# Nanobody replacements against a Pseudonocardia carboxypeptidase-like regulatory domain

A histidine on one of the target's strands lies where the three CDR loops of the starting nanobody converge. The target is a carboxypeptidase-like regulatory domain-containing protein from an unclassified Pseudonocardia, possibly represented by a single domain. Structures are computed, and the effect of every replacement is deduced from predictions rather than measured.

Target: MTLLQDPAPTLIGRVVDDGGAPVPGAHVTVLDDDGRQVDLAEVSTDGRFAVRGIPGSPVTVLVGGIGHEPVSERLYLDGRVSHRSFRLAARRLALTREPAGRPR

Starting nanobody: EVQLVESGGGVVQPGGSLRLSCAASGSIGSIIIMAWYRQAPGKQRELVALIFMGVLIKSADSVKGRFTISRVNAKDTVYLQMNSLRPEDTALYYCYMATMSGGRKEQYWGQGTLVTVSS

Folding the sequences together gives this model.
Amino acid sequence: MTLLQDPAPTLIGRVVDDGGAPVPGAHVTVLDDDGRQVDLAEVSTDGRFAVRGIPGSPVTVLVGGIGHEPVSERLYLDGRVSHRSFRLAARRLALTREPAGRPR
Amino acid sequence: EVQLVESGGGVVQPGGSLRLSCAASGSIGSIIIMAWYRQAPGKQRELVALIFMGVLIKSADSVKGRFTISRVNAKDTVYLQMNSLRPEDTALYYCYMATMSGGRKEQYWGQGTLVTVSS
Repeated sequence: MTLLQDPAPTLIGRVVDDGGAPVPGAHVTVLDDDGRQVDLAEVSTDGRFAVRGIPGSPVTVLVGGIGHEPVSERLYLDGRVSHRSFRLAARRLALTREPAGRPR
Repeated sequence: EVQLVESGGGVVQPGGSLRLSCAASGSIGSIIIMAWYRQAPGKQRELVALIFMGVLIKSADSVKGRFTISRVNAKDTVYLQMNSLRPEDTALYYCYMATMSGGRKEQYWGQGTLVTVSS
């Protein structure tokens, strides 16, 4: 059974920009197959993150940072520690509407 | 103390529309996730729609094209516009928000607002 405190990480990695530099203050969250949030992690100043308690596959990983385009990736995990790095592109225009705010 | 307050639930005929709203009472901090979940009788709670970092939207396949999640900039308010409602959309709808500050995660759930789609 997992520890009473934070369980061991099951997804670790880095979040970087297009130039390979860390994106500090970025966030990583994981949704299970039913859409439940498994964990929410903050990316450290050196670009590292750790997500804990992932129960298995498949999951959806969302990564975002202020001023960057968020990414969504489906991962098939086997419950062991996985290493994954994410690259975020800079957002050019902050006036882009939320998709939910206006229908297409 | 932060509380999420939902409103907008009710009884509607199939094909109708409802708009749910949810606002945080008090200072909630930096919101990373805003979402709506639902739970029908005898079923597990499931994600309906989610906004991540104020910009990325994920919705359940069963509601795509019919439900739209949105937020009000600079406010801690999230909406769910529900169109083309079906009897299977009948459920208790929960507002959810997650915050992160200095590595500390906080999660907030509303008490739920009932949506009934009567055939």

Numbering is sequential along each chain, not by an antibody scheme. Residues belong to the binder unless assigned to the target. Each mutant is built on and compared with the baseline, the best design so far.

## L56I

L56 in CDR2 rests against target L62 and P70. With isoleucine, computed binding goes down sharply. I56 makes no lasting target contact, and K58 loses target L62 and S72. Branching nearer the backbone probably keeps the side chain from reaching this hydrophobic patch.

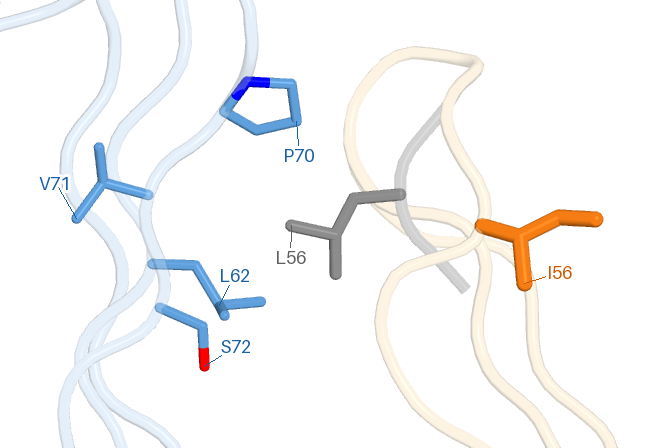
L56I beside target L62, P70, V71 and S72, with the old side chain gray, the new one orange and target residues blue. The close-ups each come from a single predicted structure, whose polar contacts are dashed; the discussion ignores those that don't recur across predictions.

## V55A

The neighboring V55 leans on target P70. Trimming it to alanine brings a large fall in computed binding. A55 still touches the proline, but F52 and M53 leave target H27, and L56 leaves target L62. Valine's bulk may help seat the whole loop.

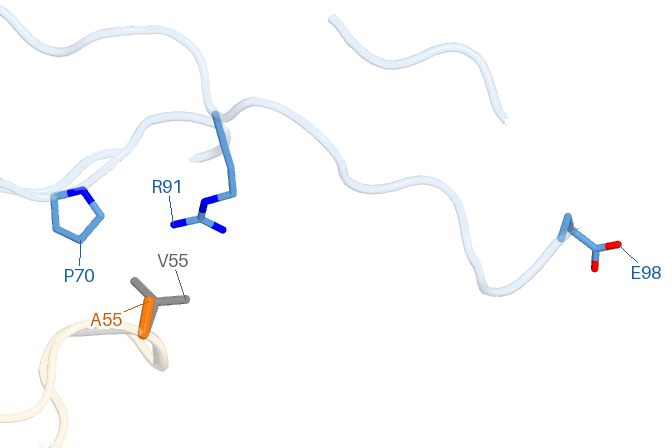
V55A near target P70, R91 and E98.

## I57P

I57 in CDR2 only grazes target A100. Computed binding drops steeply with proline, and the complex can no longer be placed with confidence. Proline restricts the backbone and removes an amide hydrogen, which could distort CDR2.

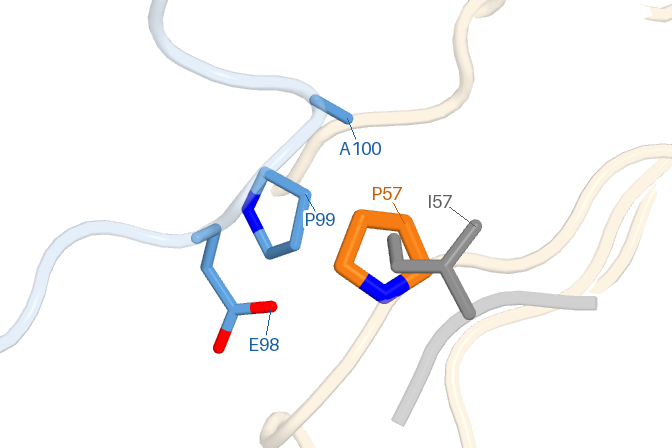
I57P laid onto the baseline pose, with target E98, P99 and A100.

## L50F

L50 in CDR2 meets target L31. Phenylalanine sends computed binding far down. The ring reaches target L31 and L62, while L56 and K58 lose the latter, suggesting that it crowds out its neighbors.

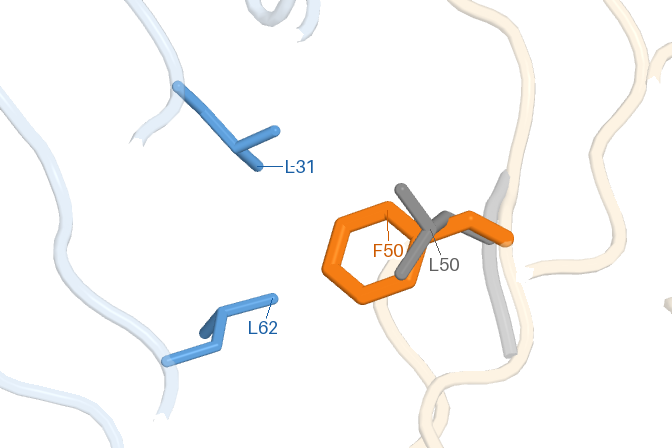
L50F with target L31 and L62.

## G102Y

G102 in CDR3 has only marginal contact with target E42. Tyrosine leaves computed binding essentially unchanged, and the baseline stays. The contact remains marginal, so the ring probably sits outside the interface.

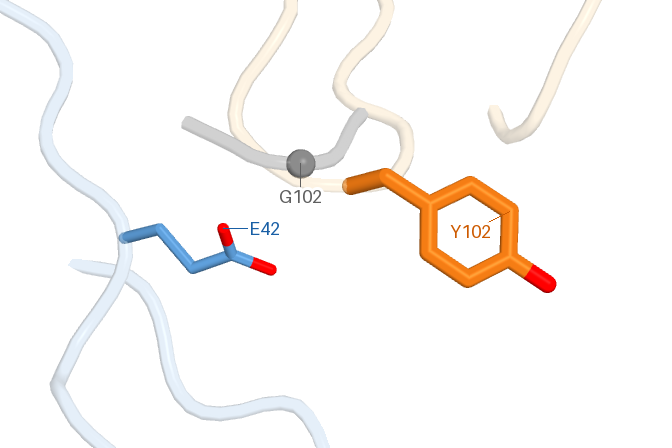
G102Y near target E42.

## A98K

A98 in CDR3 lightly brushes target L40. On replacement with lysine, computed binding goes down. K98 hydrogen-bonds to target Q37 and lies against target L40, while K58 loses target L62. Confining a flexible, charged side chain may cost more than the new contacts return.

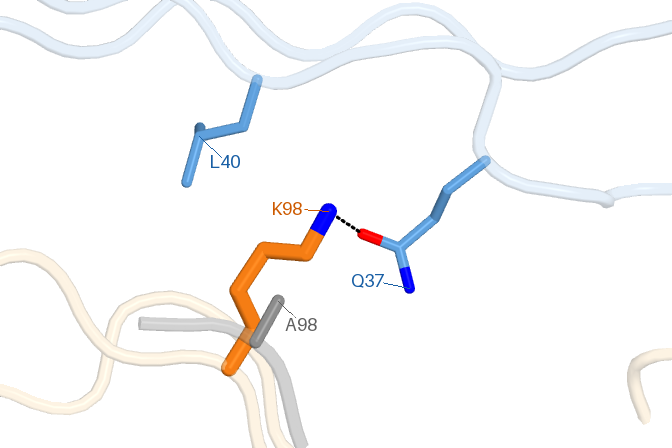
A98K with target Q37 and L40.

## I57W

Tryptophan replaces I57, which skims target A100. The result is a large decrease in computed binding. W57 covers target L31, T60, L62 and S72, but L56 and K58 lose their hold on that surface. Together with the proline result, this suggests that position 57 matters for the arrangement of CDR2.

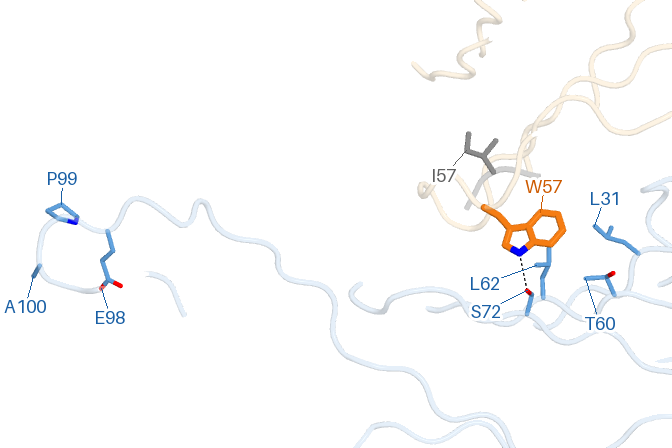
W57 and the replaced I57 among target L31, T60, L62, S72 and A100.

## L50W

L50, which contacts target L31, becomes tryptophan. Computed binding falls substantially. Like phenylalanine, W50 extends to target L62, which L56 and K58 lose; F52 also leaves target T29. The space seems suited to leucine and too tight for either aromatic.

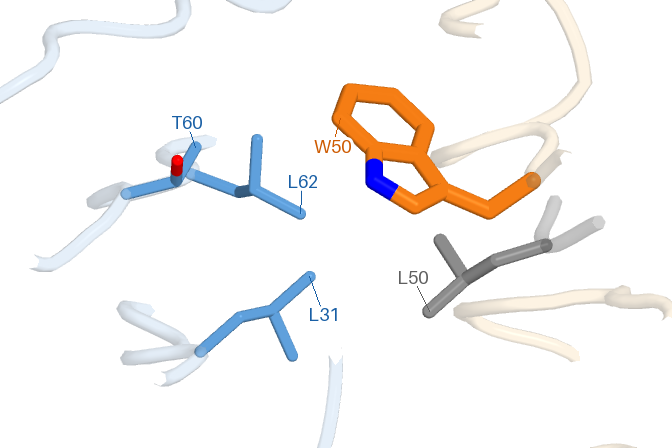
L50W with target L31, T60 and L62.

## I32L

I32 in CDR1 sits against target H27 and L40. Its isomer leucine lowers computed binding. L32 keeps both partners, but F52 and M53 lose target H27, and K58 no longer hydrogen-bonds to target S72. Isoleucine's shape may leave the adjacent CDR2 better positioned.

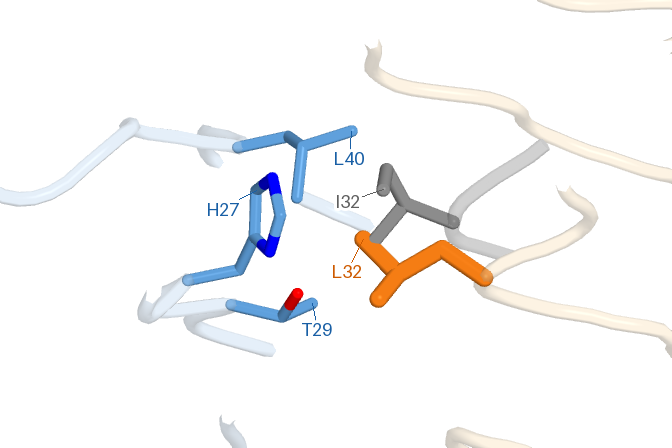
I32L with target H27, T29 and L40.

## G103K

G103 in CDR3 hydrogen-bonds through its backbone to target E42. Computed binding goes down when it becomes lysine. That bond disappears, and despite the nearby acid, K103 finds no stable partner. The loop may need a backbone conformation that glycine adopts more easily.

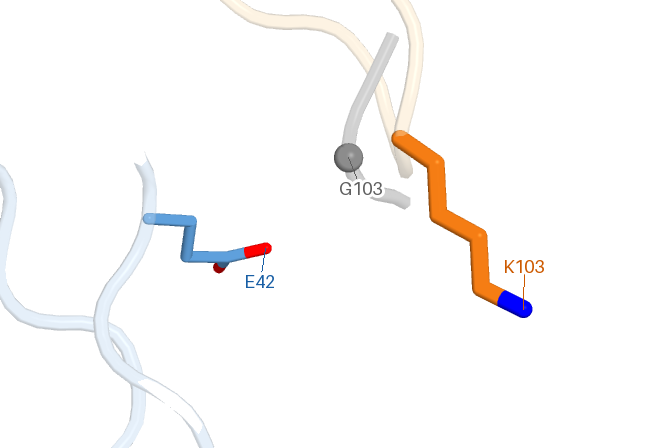
G103K near target E42.

## I32S

Serine takes the place of I32 against target H27 and L40. Computed binding declines steeply. S32 keeps the histidine but loses the leucine, and L56 and K58 leave target L62. With the milder leucine result, this suggests that hydrophobic bulk matters most here, and exact shape next.

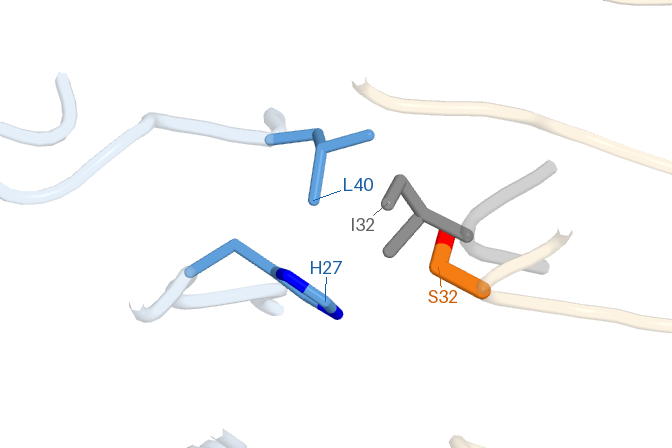
I32S with target H27 and L40.

## A98H

A98, in slight contact with target L40, becomes histidine. Computed binding goes up, and this mutant becomes the baseline. H98 hydrogen-bonds to target Q37 and nestles against both it and target L40. Lysine also made a hydrogen bond, so the advantage probably lies in making it from a compact, largely neutral ring.

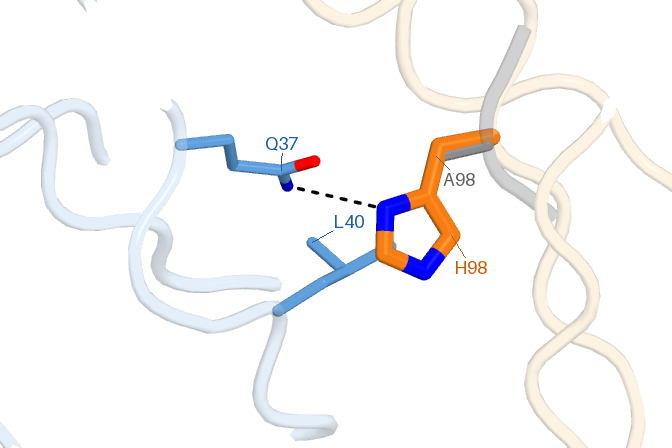
A98H with target Q37 and L40.

## H98F

Phenylalanine replaces H98, which hydrogen-bonds to target Q37 and contacts target L40. A large loss of computed binding follows. F98 touches both residues but cannot make the bond, and I33 and F52 lose target T29. A ring alone appears insufficient, and this larger one may shift its neighbors.

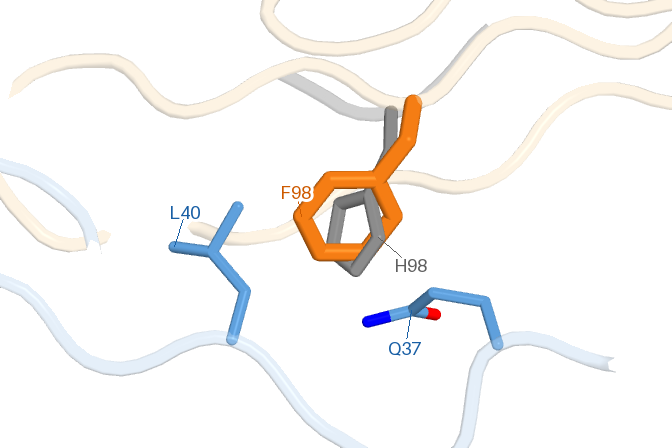
H98F with target Q37 and L40.

## Y96F

Y96 in CDR3 hydrogen-bonds to target Q37. Removing its hydroxyl raises computed binding, and the baseline now carries A98H+Y96F. F96 lies against the glutamine, framework Y37 gains contact with target G35, and framework L47 forms a backbone hydrogen bond with target D34. With H98 already bonding to target Q37, the hydroxyl may be dispensable, and its removal may let this target loop settle closer.

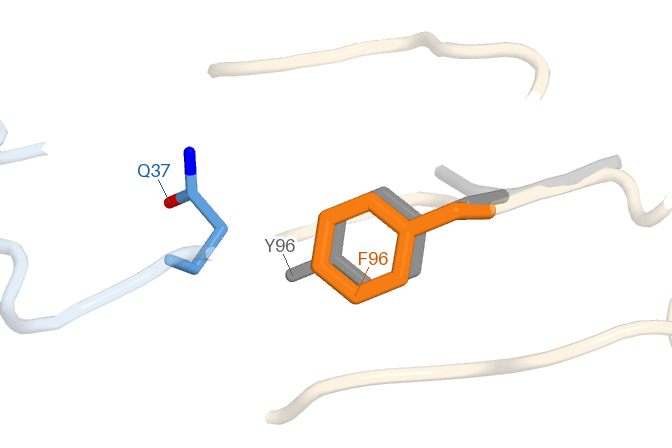
Y96F with target Q37.

## F52I

F52 in CDR2 spans target T29, L62, V63, G64 and P70. With isoleucine, computed binding goes far down, and no reliable binding orientation emerges. A broad, flat ring probably covers the shallow surface around the target glycine in a way that a smaller, branched side chain cannot.

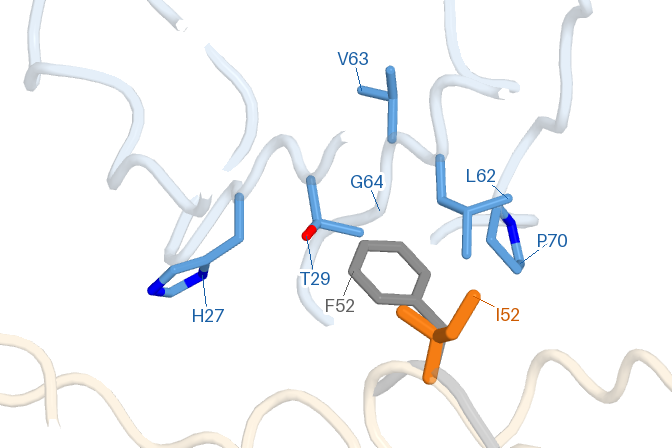
F52I laid onto the baseline pose, with target H27, T29, L62, V63, G64 and P70.

## H98A

H98, in contact with target Q37 and L40, reverts to alanine while F96 remains. Computed binding decreases. A98 scarcely reaches either residue and the hydrogen bond is gone, indicating that histidine still contributes alongside F96.

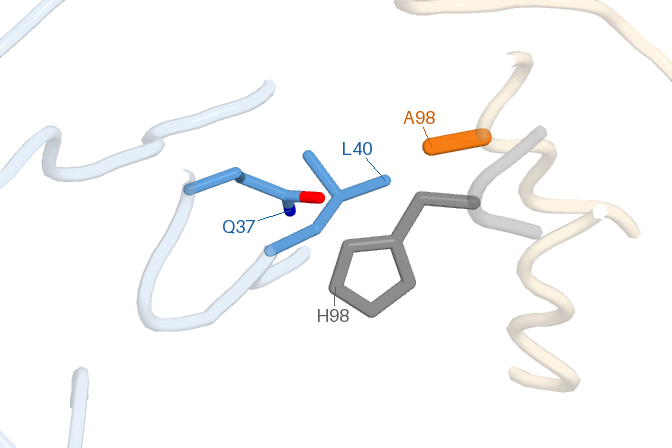
H98A with target Q37 and L40.

## T99W

T99 in CDR3 makes only glancing contact with target L40. Tryptophan pulls computed binding down sharply. W99 has no persistent target contact, and Y37, F52 and V55 lose target G35, T29 and R91, respectively. The bulky ring may disturb CDR3 and tilt the nanobody.

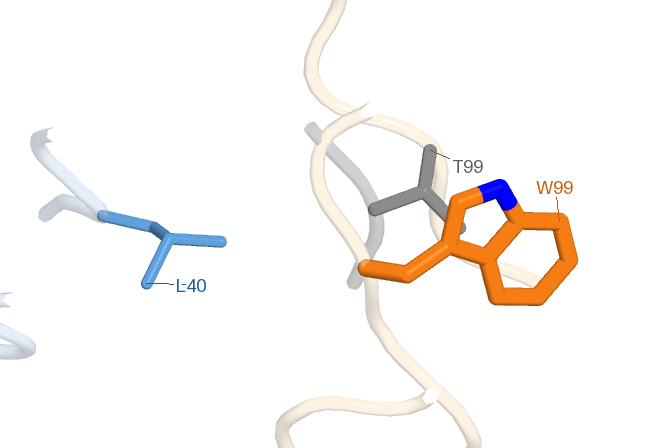
T99W near target L40.

## M100Y

M100 in CDR3 lies across target H27, L40, A41 and E42. For the tyrosine mutant, computed binding is much lower. Y100 keeps the same partners, although Y37 loses target G35 and L56 loses target V71. The local contacts do not explain the drop; methionine's flexibility may allow a better fit.

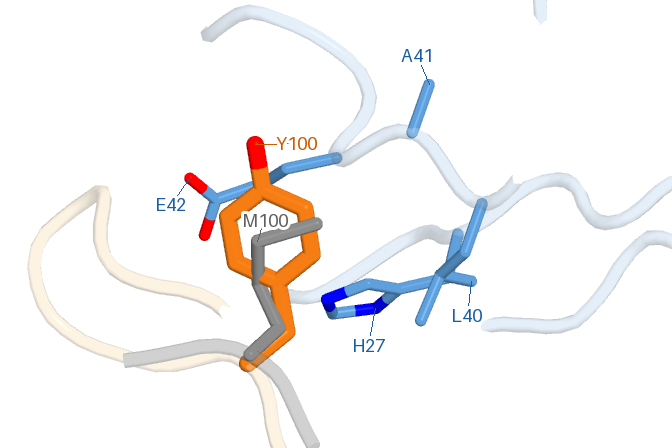
M100Y with target H27, L40, A41 and E42.

## K105R

K105 in CDR3 forms a salt bridge with target D39 and hydrogen-bonds to the backbone of target L40, close to the like charge of target R52. Arginine causes a large reduction in computed binding. R105 keeps both bonds and adds packing on target L40, while Y37, V55 and M100 lose target G35, R91 and A41, respectively. The cause is unclear, though the larger charged group may shift the pose.

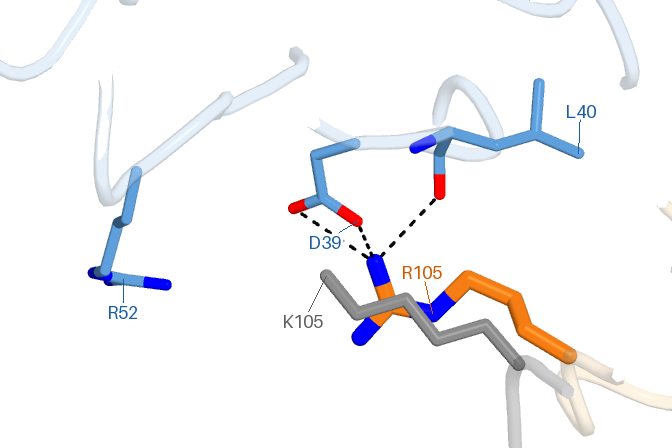
K105R with target D39, L40 and R52.

## The resulting design

The best design overall is A98H+Y96F, with higher computed binding than the start and a confidently predicted interface.

Final nanobody: EVQLVESGGGVVQPGGSLRLSCAASGSIGSIIIMAWYRQAPGKQRELVALIFMGVLIKSADSVKGRFTISRVNAKDTVYLQMNSLRPEDTALYYCFMHTMSGGRKEQYWGQGTLVTVSS

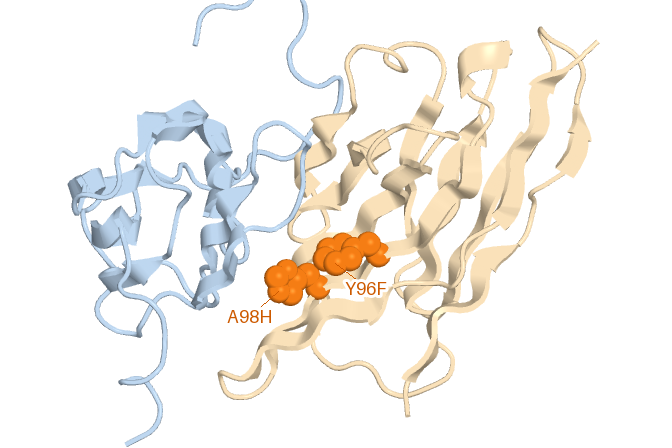
The whole final complex, with the target pale blue, the binder pale orange and the side chains that differ from the start as orange spheres.

## What the target wants from a binder

The predictions favor closely fitted hydrophobic side chains across the target's strands. In CDR2, these are an aromatic F52 over target T29 and L62 to G64, L50 on target L31, V55 on target P70, and L56 on target L62 and P70, with isoleucine retained at 57. Around target H27 and L40, the preferred residues are the branched I32 and the flexible M100.

At target Q37, the predictions favor a compact ring that can hydrogen-bond, H98, paired with a nonpolar ring, F96. Lysine is preferred to arginine at 105, opposite target D39, and glycine to lysine at 103. Position 102 accepts tyrosine without predicted benefit.

The changes to avoid are aromatics at 50, 99 or 100, proline or tryptophan at 57, lysine or phenylalanine at 98, and smaller side chains at 32, 52 or 55. Even swaps between leucine and isoleucine lower computed binding at 32 and 56. Extra contacts from one side chain are a poor guide here, since they often accompany losses by its neighbors, especially at target L62.